# Reading a minibinder's interface, side chain by side chain

The surface we are looking at is a patch of helical, largely greasy side chains, with a short stretch of strand beside it and acidic groups around its edges. It belongs to a polymerase nucleotidyl transferase domain-containing protein from Armatimonadetes bacterium CG07_land_8_20_14_0_80_59_28, and an 85-residue minibinder covers it with strands and loops.

Here is the target: MTATEITTVAQRFRDALTENGISVSAIYLFGSHLNGVPHRGSDIDLCVVSKCLGDDDFEDMVIINQIGKKVAAEIEAFPVSEEESKAPLDPFIAHALSKGKRIL

Here is the starting binder: MILHIRAEADSIDDAVRQVAEQVRDNPEATRVAARVDLGGERIDEFFALEPDRVRPFSKNPNPKGNERILGEKLVAALEPVIAAR

In silico complex, binder last:
């Protein structure tokens, strides 16, 4: 999947999230599509930054991935509050934001 | 694939067994989000299942009590499951 195709998928994902009441401040791409040659079936790893996320990471992850699957089965999405995007506490998220690429 | 697990357990060992069984049954999973109700205490644990290790992630870098114990035991229980893949 090309960078343009990934950006198009992310735009559709943002639109779907917004339609479901989840405003999007930013989307970061990380993982295999950023650092390697993706193959068919590779996951699209996205951090979704939103003021609507952060209160319950478990349920946030369930909800945004349910929405994402309707857009593209390859989406694996990780919720990030606006507050955490500025000062990440989770080393996994900190790495994804620092090494990833903001694509929206 | 993110595997979302909800488990009700009366002991940490029971919780570990339930979560490990579901991960074993879903070999395509690369991430786990587990919500465990341990005798009324809600505990969330999150893992990346890499080919060579199980890596926990959460917004609490210094977990305590049952969250810490469950997390440590889950890493130990999931590593042989990943190695068997």
């Amino acid at each position: 999947m090309t960078a343009t195709e990934i950006t198009t998928v992310a735009q559709r994902f943002r639109d779907a999230l917004t339609e479901n009441g989840i405003s999007v401040s930013a989307i970061y791409l990380f993982g295999s599509h950023l650092n390697g040659v993706p193959h068919r079936g590779s996951d699209i790893d996205l951090c979704v930054v939103s003021k609507c996320l952060g209160d319950d990471d478990f349920e946030d992850m369930v909800i945004i991935n349910q929405i994402g699957k309707k857009v593209a089965a390859e989406i694996e999405a990780f919720p990030v509050s606006e507050e955490e995007s500025k000062a990440p506490l989770d080393p996994f998220i900190a790495h994804a934001l620092s090494k990833g690429k903001r694509i929206l | 694939m993110i595997l979302h697990i909800r488990a009700e357990a009366d002991s940490i060992d029971d919780a570990v067994r339930q979560v490990a069984e579901q991960v074993r049954d879903n070999p395509e999973a690369t991430r786990v989000a587990a919500r465990v109700d341990l005798g009324g205490e809600r505990i969330d644990e999150f893992f990346a299942l890499e080919p060579d290790r199980v890596r926990p992630f959460s917004k609490n870098p210094n977990p305590k009590g049952n969250e810490r114990i469950l997390g440590e035991k889950l890493v130990a229980a999931l590593e042989p499951v990943i190695a068997a893949r």

Every structure and binding effect here is a model's prediction, and none is an experimental finding. We compare each variant with the best design so far, which we call the reference. Replacements are always in the binder.

## 1. A33E

In complex with the target, A33E is predicted to reduce affinity sharply. The binder's Ala33, on its second strand, rests against the target's Phe58. With glutamate there, the model finds no convincing way to dock the binder. Plausibly, a longer, charged side chain fits badly against an aromatic ring in an already acidic neighbourhood.

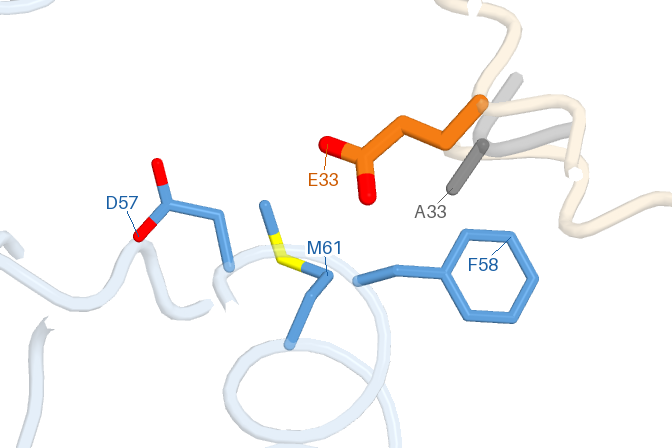
A33E beside target Asp57, Phe58 and Met61, with the old side chain gray, the new one orange and target residues blue. In every panel, a dashed line is a polar contact in that particular model; the text follows the consensus of the predictions, so the two can differ.

## 2. A34L and D44L

As a variant of the reference, A34L with D44L is predicted to be a much weaker binder. Position 34 only grazes target Phe58, before and after. On the third strand, Leu44 removes a like-charge encounter with target Asp56 and reaches Phe58, which sounds helpful.

Elsewhere, binder Arg31 gains salt bridges to target Asp45 and Glu76, but binder Ile2 loses target Phe78 and binder Arg35 loses target Asp56. Leu34 may crowd the binder's own interior, though we cannot separate the replacements.

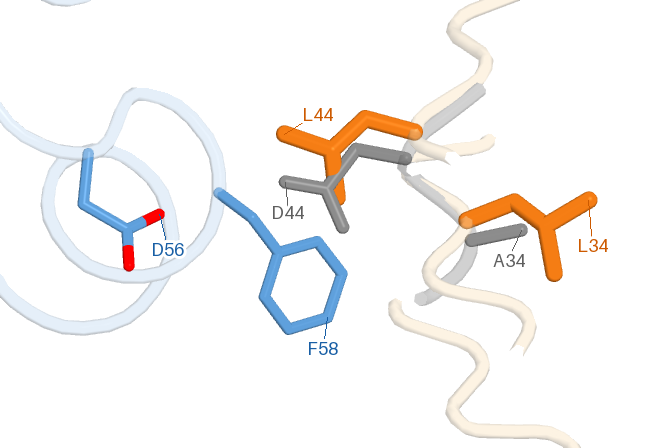
D44L and A34L, shown with target Asp56 and Phe58.

## 3. H4F and E8K

With H4F and E8K, predicted affinity rises above the reference. On the first strand, His4 touches only target Val62, whereas Phe4 lies across Phe58, Met61, Val62 and Asn65. Position 8 makes no lasting contact in either form. Binder Arg31 also bridges to target Asp45 and Glu76, and binder Lys59 meets target Asp90.

A nonpolar ring covering a greasy helix face is the likeliest explanation, although Lys8 could help near an acidic target. We carry both replacements forward in the new reference.

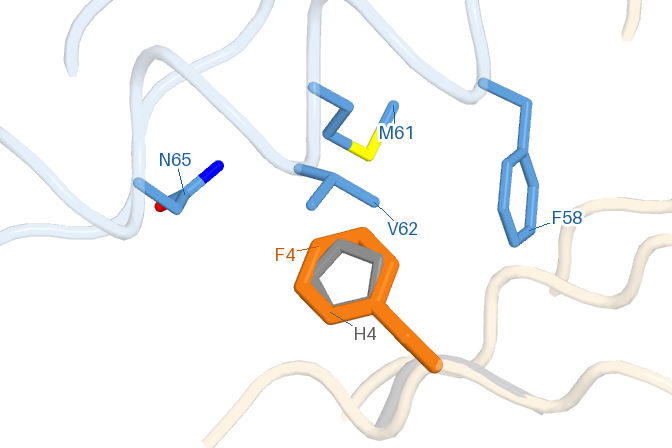
H4F with target Phe58, Met61, Val62 and Asn65.

## 4. R6N and A34G

Together, R6N and A34G are an affinity-reducing change in the model. Binder Arg6 lies against target Phe58 and forms a salt bridge with Glu59. The short, neutral asparagine loses the bridge and hardly reaches the ring. Gly34 stays as peripheral as alanine, but glycine may also loosen the strand, so either replacement could be responsible.

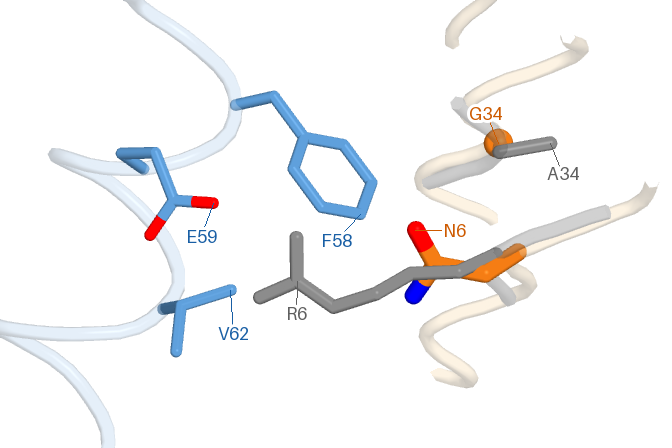
R6N and A34G near target Phe58, Glu59 and Val62.

## 5. R6N and D44E

Pairing R6N with D44E gives a far weaker predicted binder than the reference. Asn6 keeps contact with target Phe58 this time, but again lacks the bridge to Glu59. Glu44 reaches Phe58 while staying near the like charge of target Asp56. Binder Phe4 also loses target Asn65, and binder Arg31 loses its salt bridges. Removing a positive charge while extending a negative one seems ill suited to this acidic edge.

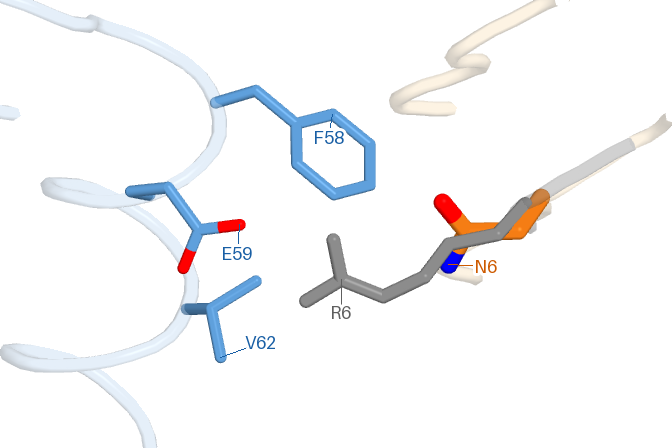
R6N alongside target Phe58, Glu59 and Val62.

## 6. I2L and F4W

The computed affinity of the I2L and F4W variant sinks far below the reference. Leu2 keeps target Met61, adds Asn65, and trades packing against Glu76 for a backbone hydrogen bond. Trp4 keeps target Val62 and Asn65 and reaches Gln66, but leaves Phe58 and Met61. Binder Thr30 gains a hydrogen bond to target Asp43.

The larger ring appears to move off the greasy centre toward polar residues, though Leu2 may share the blame.

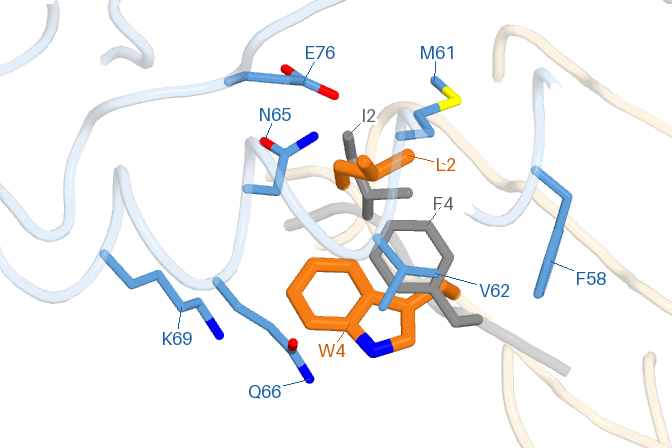
F4W and I2L with target Phe58, Met61, Val62, Asn65, Gln66, Lys69 and Glu76.

## 7. R35Y and F57L

For the modelled complex, R35Y with F57L is a strongly affinity-reducing change. In the reference, binder Arg35 bridges to target Asp56 and Glu59 while leaning on Phe58, and the binder's loop residue Phe57 meets target Phe92. The variant has no reliable docked arrangement to inspect. Tyrosine cannot supply arginine's charge, and leucine gives up an aromatic pairing, so both losses may matter.

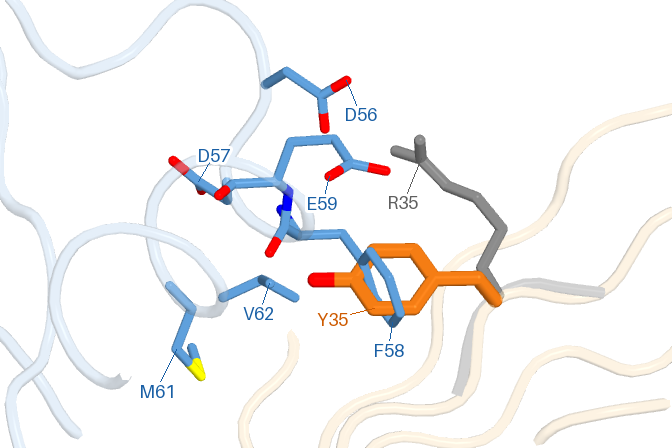
R35Y laid onto the reference pose, near target Asp56, Phe58 and Glu59.

## 8. D44E

On its own, D44E is expected to bind more weakly than the reference. Both aspartate and glutamate sit close to target Asp56, so the contacts do not really explain the difference. The longer side chain may simply carry its charge into a less comfortable spot. This suggests that Glu44 contributes to the loss in variant 5.

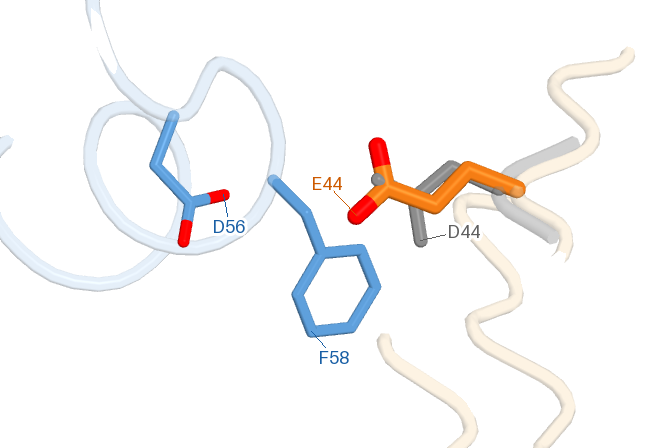
D44E with target Asp56 and Phe58.

## 9. F4L and S58V

With F4L and S58V, predicted affinity falls well below the reference. Leu4 retains target Phe58, Met61 and Val62 but falls short of Asn65. Binder Ser58 only skims the target's Leu89, Asp90 and Pro91, while Val58 makes a backbone hydrogen bond to Asp90.

Other links disappear: binder Thr30 to target Glu76, binder Arg31 to target Asp45, and binder Lys59 to target Asp90. Leucine may cover the helix less fully, but valine could also disturb the binder's loop.

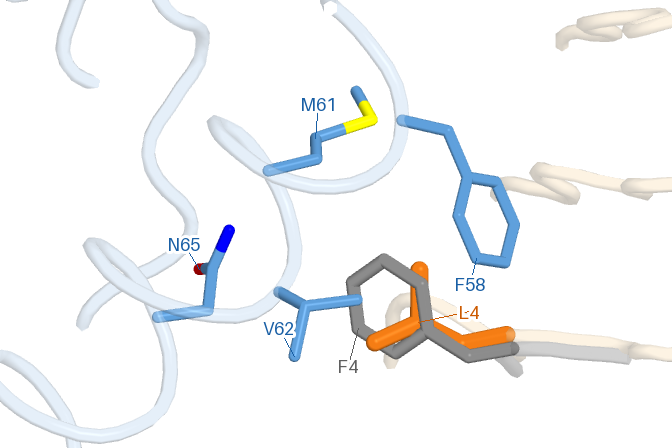
F4L against target Phe58, Met61, Val62 and Asn65.

## 10. R6K and R35N

In the model, R6K with R35N lowers affinity for the target. Lys6 preserves arginine's contact with target Phe58 and its bridge to Glu59. Asn35 still touches Phe58 but loses the bridges to target Asp56 and Glu59. Binder Arg42 picks up Asp56, apparently without making up the difference. The contacts point to the missing charge at position 35, although neither replacement is tested alone.

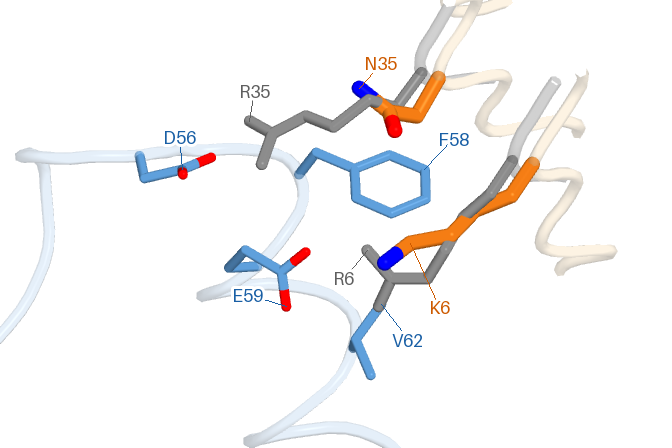
R6K and R35N with target Asp56, Phe58, Glu59 and Val62.

## 11. D25E and P61R

The D25E and P61R variant is predicted to bind about as well as the reference. Position 25, in the binder's first helix, stays clear of the target. Loop residue Pro61 has no stable contact either, but Arg61 hydrogen-bonds to the backbone of target Leu89 and rests on Pro91. Binder Met1 gains a backbone hydrogen bond to target Asp43, while binder Lys59 loses target Asp90. Notice that new contacts at the rim need not bring a gain; the reference stays.

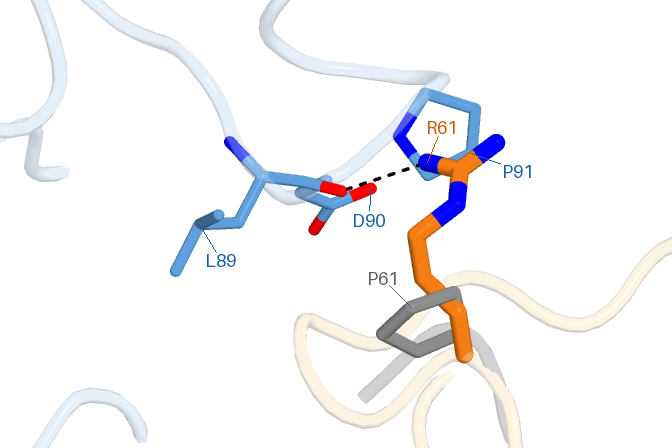
P61R beside target Leu89, Asp90 and Pro91.

## 12. R31K and K59R

With R31K and K59R, computed affinity stays roughly level with the reference. On the second strand, Lys31 keeps target Glu76 and Phe78, gives up the Asp45 bridge and adds Phe92. In the loop, Arg59 keeps the bridges to target Asp57 and Glu84, and exchanges contact with Asp90 for a hydrogen bond to the backbone of Pro79. Both replacements preserve charge, which may be why they are tolerated. Neither is kept.

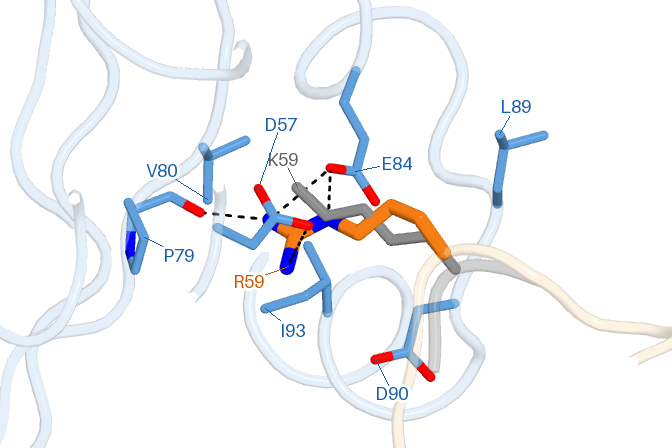
K59R among target Asp57, Pro79, Glu84, Leu89 and Asp90.

## 13. S58N

S58N is an essentially affinity-neutral change in the prediction. Where serine brushes the target's loop, asparagine makes a backbone hydrogen bond to target Asp90, and neighbouring binder Lys59 loses its contact with that residue. Valine makes this bond too, so it probably reflects loop placement more than side-chain chemistry. We keep serine.

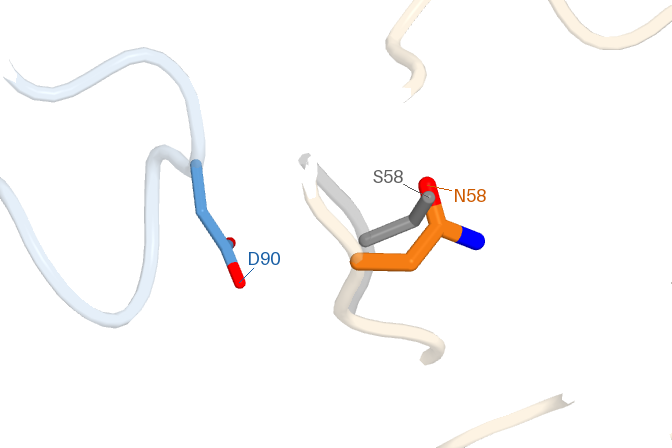
S58N next to target Asp90.

## 14. A33Q

Relative to the reference, A33Q is a weaker predicted binder. Gln33 keeps alanine's contact with target Phe58 and adds Met61. However, binder Phe46 leaves those same residues for target Phe78 and Phe92, and binder Thr30 loses its hydrogen bond to target Glu76.

Glutamine is uncharged, so glutamate's charge is unlikely to be the whole story in variant 1. A small residue here seems to leave Phe46 room to reach the helix.

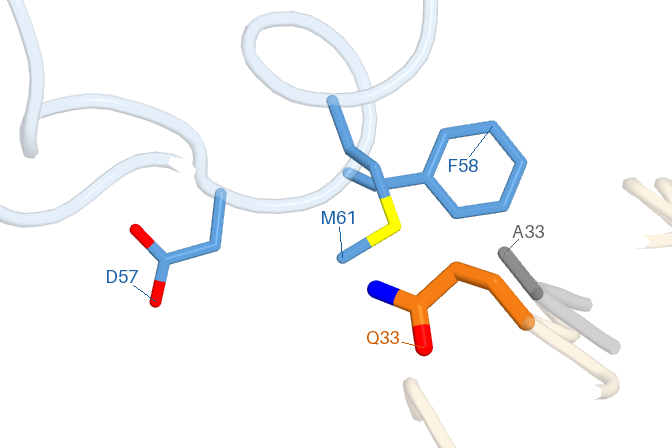
A33Q with target Asp57, Phe58 and Met61.

## 15. R31Y

The R31Y variant's predicted affinity climbs above the reference. Arg31 bridges to target Asp45 and Glu76 and touches Phe78. Tyr31 gives up those salt bridges and instead nestles against Glu76, Phe78 and Phe92, while binder Lys59 loses target Asp90.

Lysine also reaches Phe92, in variant 12, without a net gain, so the benefit probably comes from setting a broad, rigid ring among other rings. This variant becomes the reference.

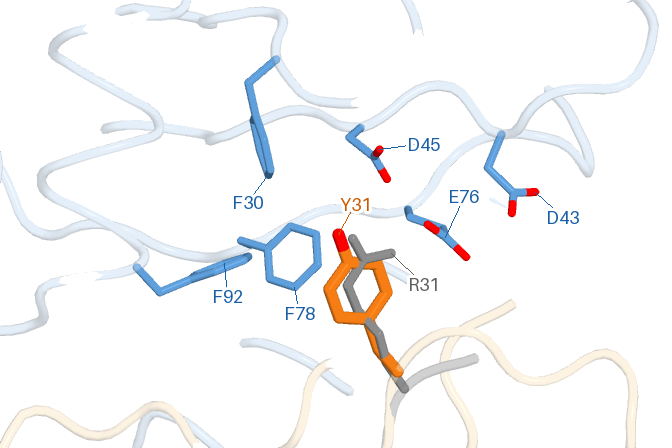
R31Y among target Phe30, Asp43, Asp45, Glu76, Phe78 and Phe92.

## 16. R42S

For the modelled complex, R42S makes little difference to affinity. Arg42, on the binder's third strand, only just reaches target Asp56, and serine has no lasting contact. A charge this loosely engaged seems dispensable, and the reference is unchanged.

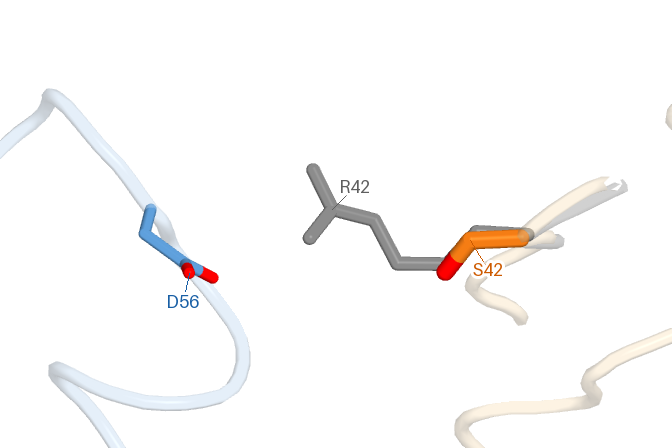
R42S near target Asp56.

## 17. R35P and K59I

Combining R35P with K59I yields a much weaker predicted binder, which the model cannot place with confidence. The replacements remove binder Arg35's bridges to target Asp56 and Glu59, and binder Lys59's bridges to target Asp57 and Glu84. Proline also lacks the backbone hydrogen that strand pairing uses, so it may damage the binder's sheet.

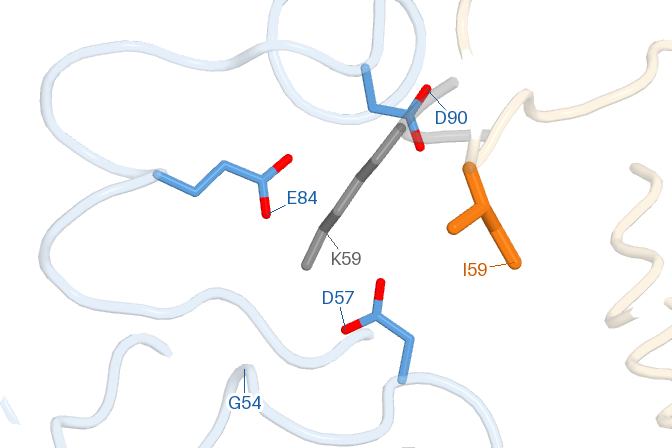
K59I laid onto the reference pose, with target Gly54, Asp57, Glu84 and Asp90.

## 18. E28D and K59Q

With E28D and K59Q, affinity is expected to remain about level with the reference. Loop position 28 has no persistent target contact either way. Gln59 loses the salt bridges to target Asp57 and Glu84 and is left with only glancing contacts. Those bridges therefore seem to be worth little, which shifts suspicion in variant 17 toward Pro35, without clearing Ile59. We keep the reference.

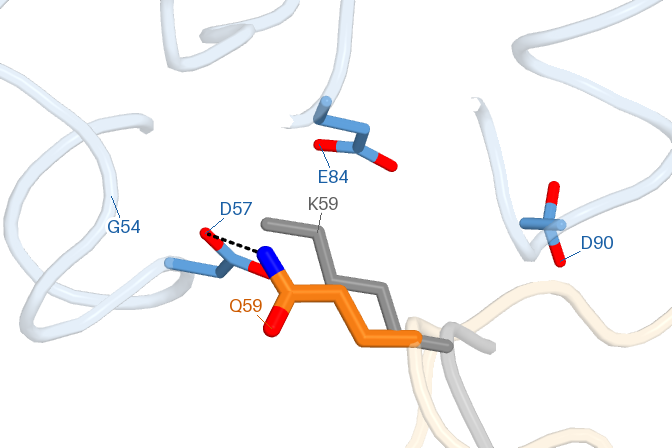
K59Q with target Gly54, Asp57, Glu84 and Asp90.

## What this target asks of a binder

The best design is variant 15, carrying H4F, E8K and R31Y. It has a confidently modelled interface and is predicted to bind far better than the start.

Here is its sequence: MILFIRAKADSIDDAVRQVAEQVRDNPEATYVAARVDLGGERIDEFFALEPDRVRPFSKNPNPKGNERILGEKLVAALEPVIAAR

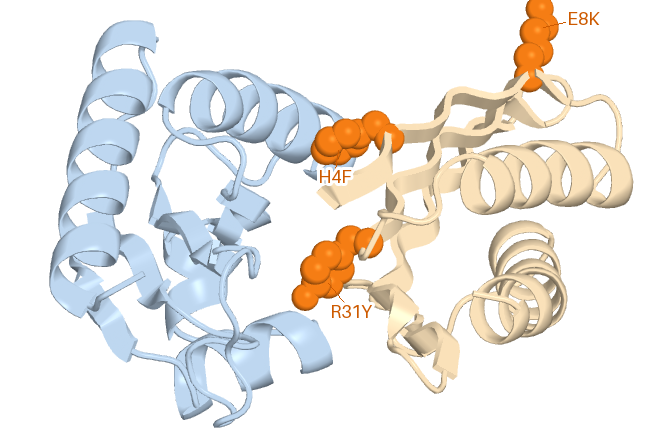
The final complex, with the target pale blue, the binder pale orange and side chains that differ from the start as orange spheres.

The predictions favor aromatic cover for the target's greasy patches. Binder Phe4 spans target Phe58, Met61, Val62 and Asn65, supported by the binder's Ile2 and Phe46, and variants with tryptophan or leucine at position 4 fare much worse, albeit alongside other replacements. Binder Tyr31 and Phe57 gather around target Phe78 and Phe92, and at position 31 the ring is preferred to arginine's salt bridges.

Around target Phe58, the predictions favor a small residue at binder position 33 and long, positive side chains at 6 and 35, facing the target's acidic Asp56 and Glu59 edge. The binder's rim, at positions 42, 58, 59 and 61, accepts the polar replacements tried with little net effect.

What the predictions advise against is a long polar side chain at binder position 33, a longer acid at 44 and, less certainly, losing the charge at 6 or 35 or moving away from alanine at 34.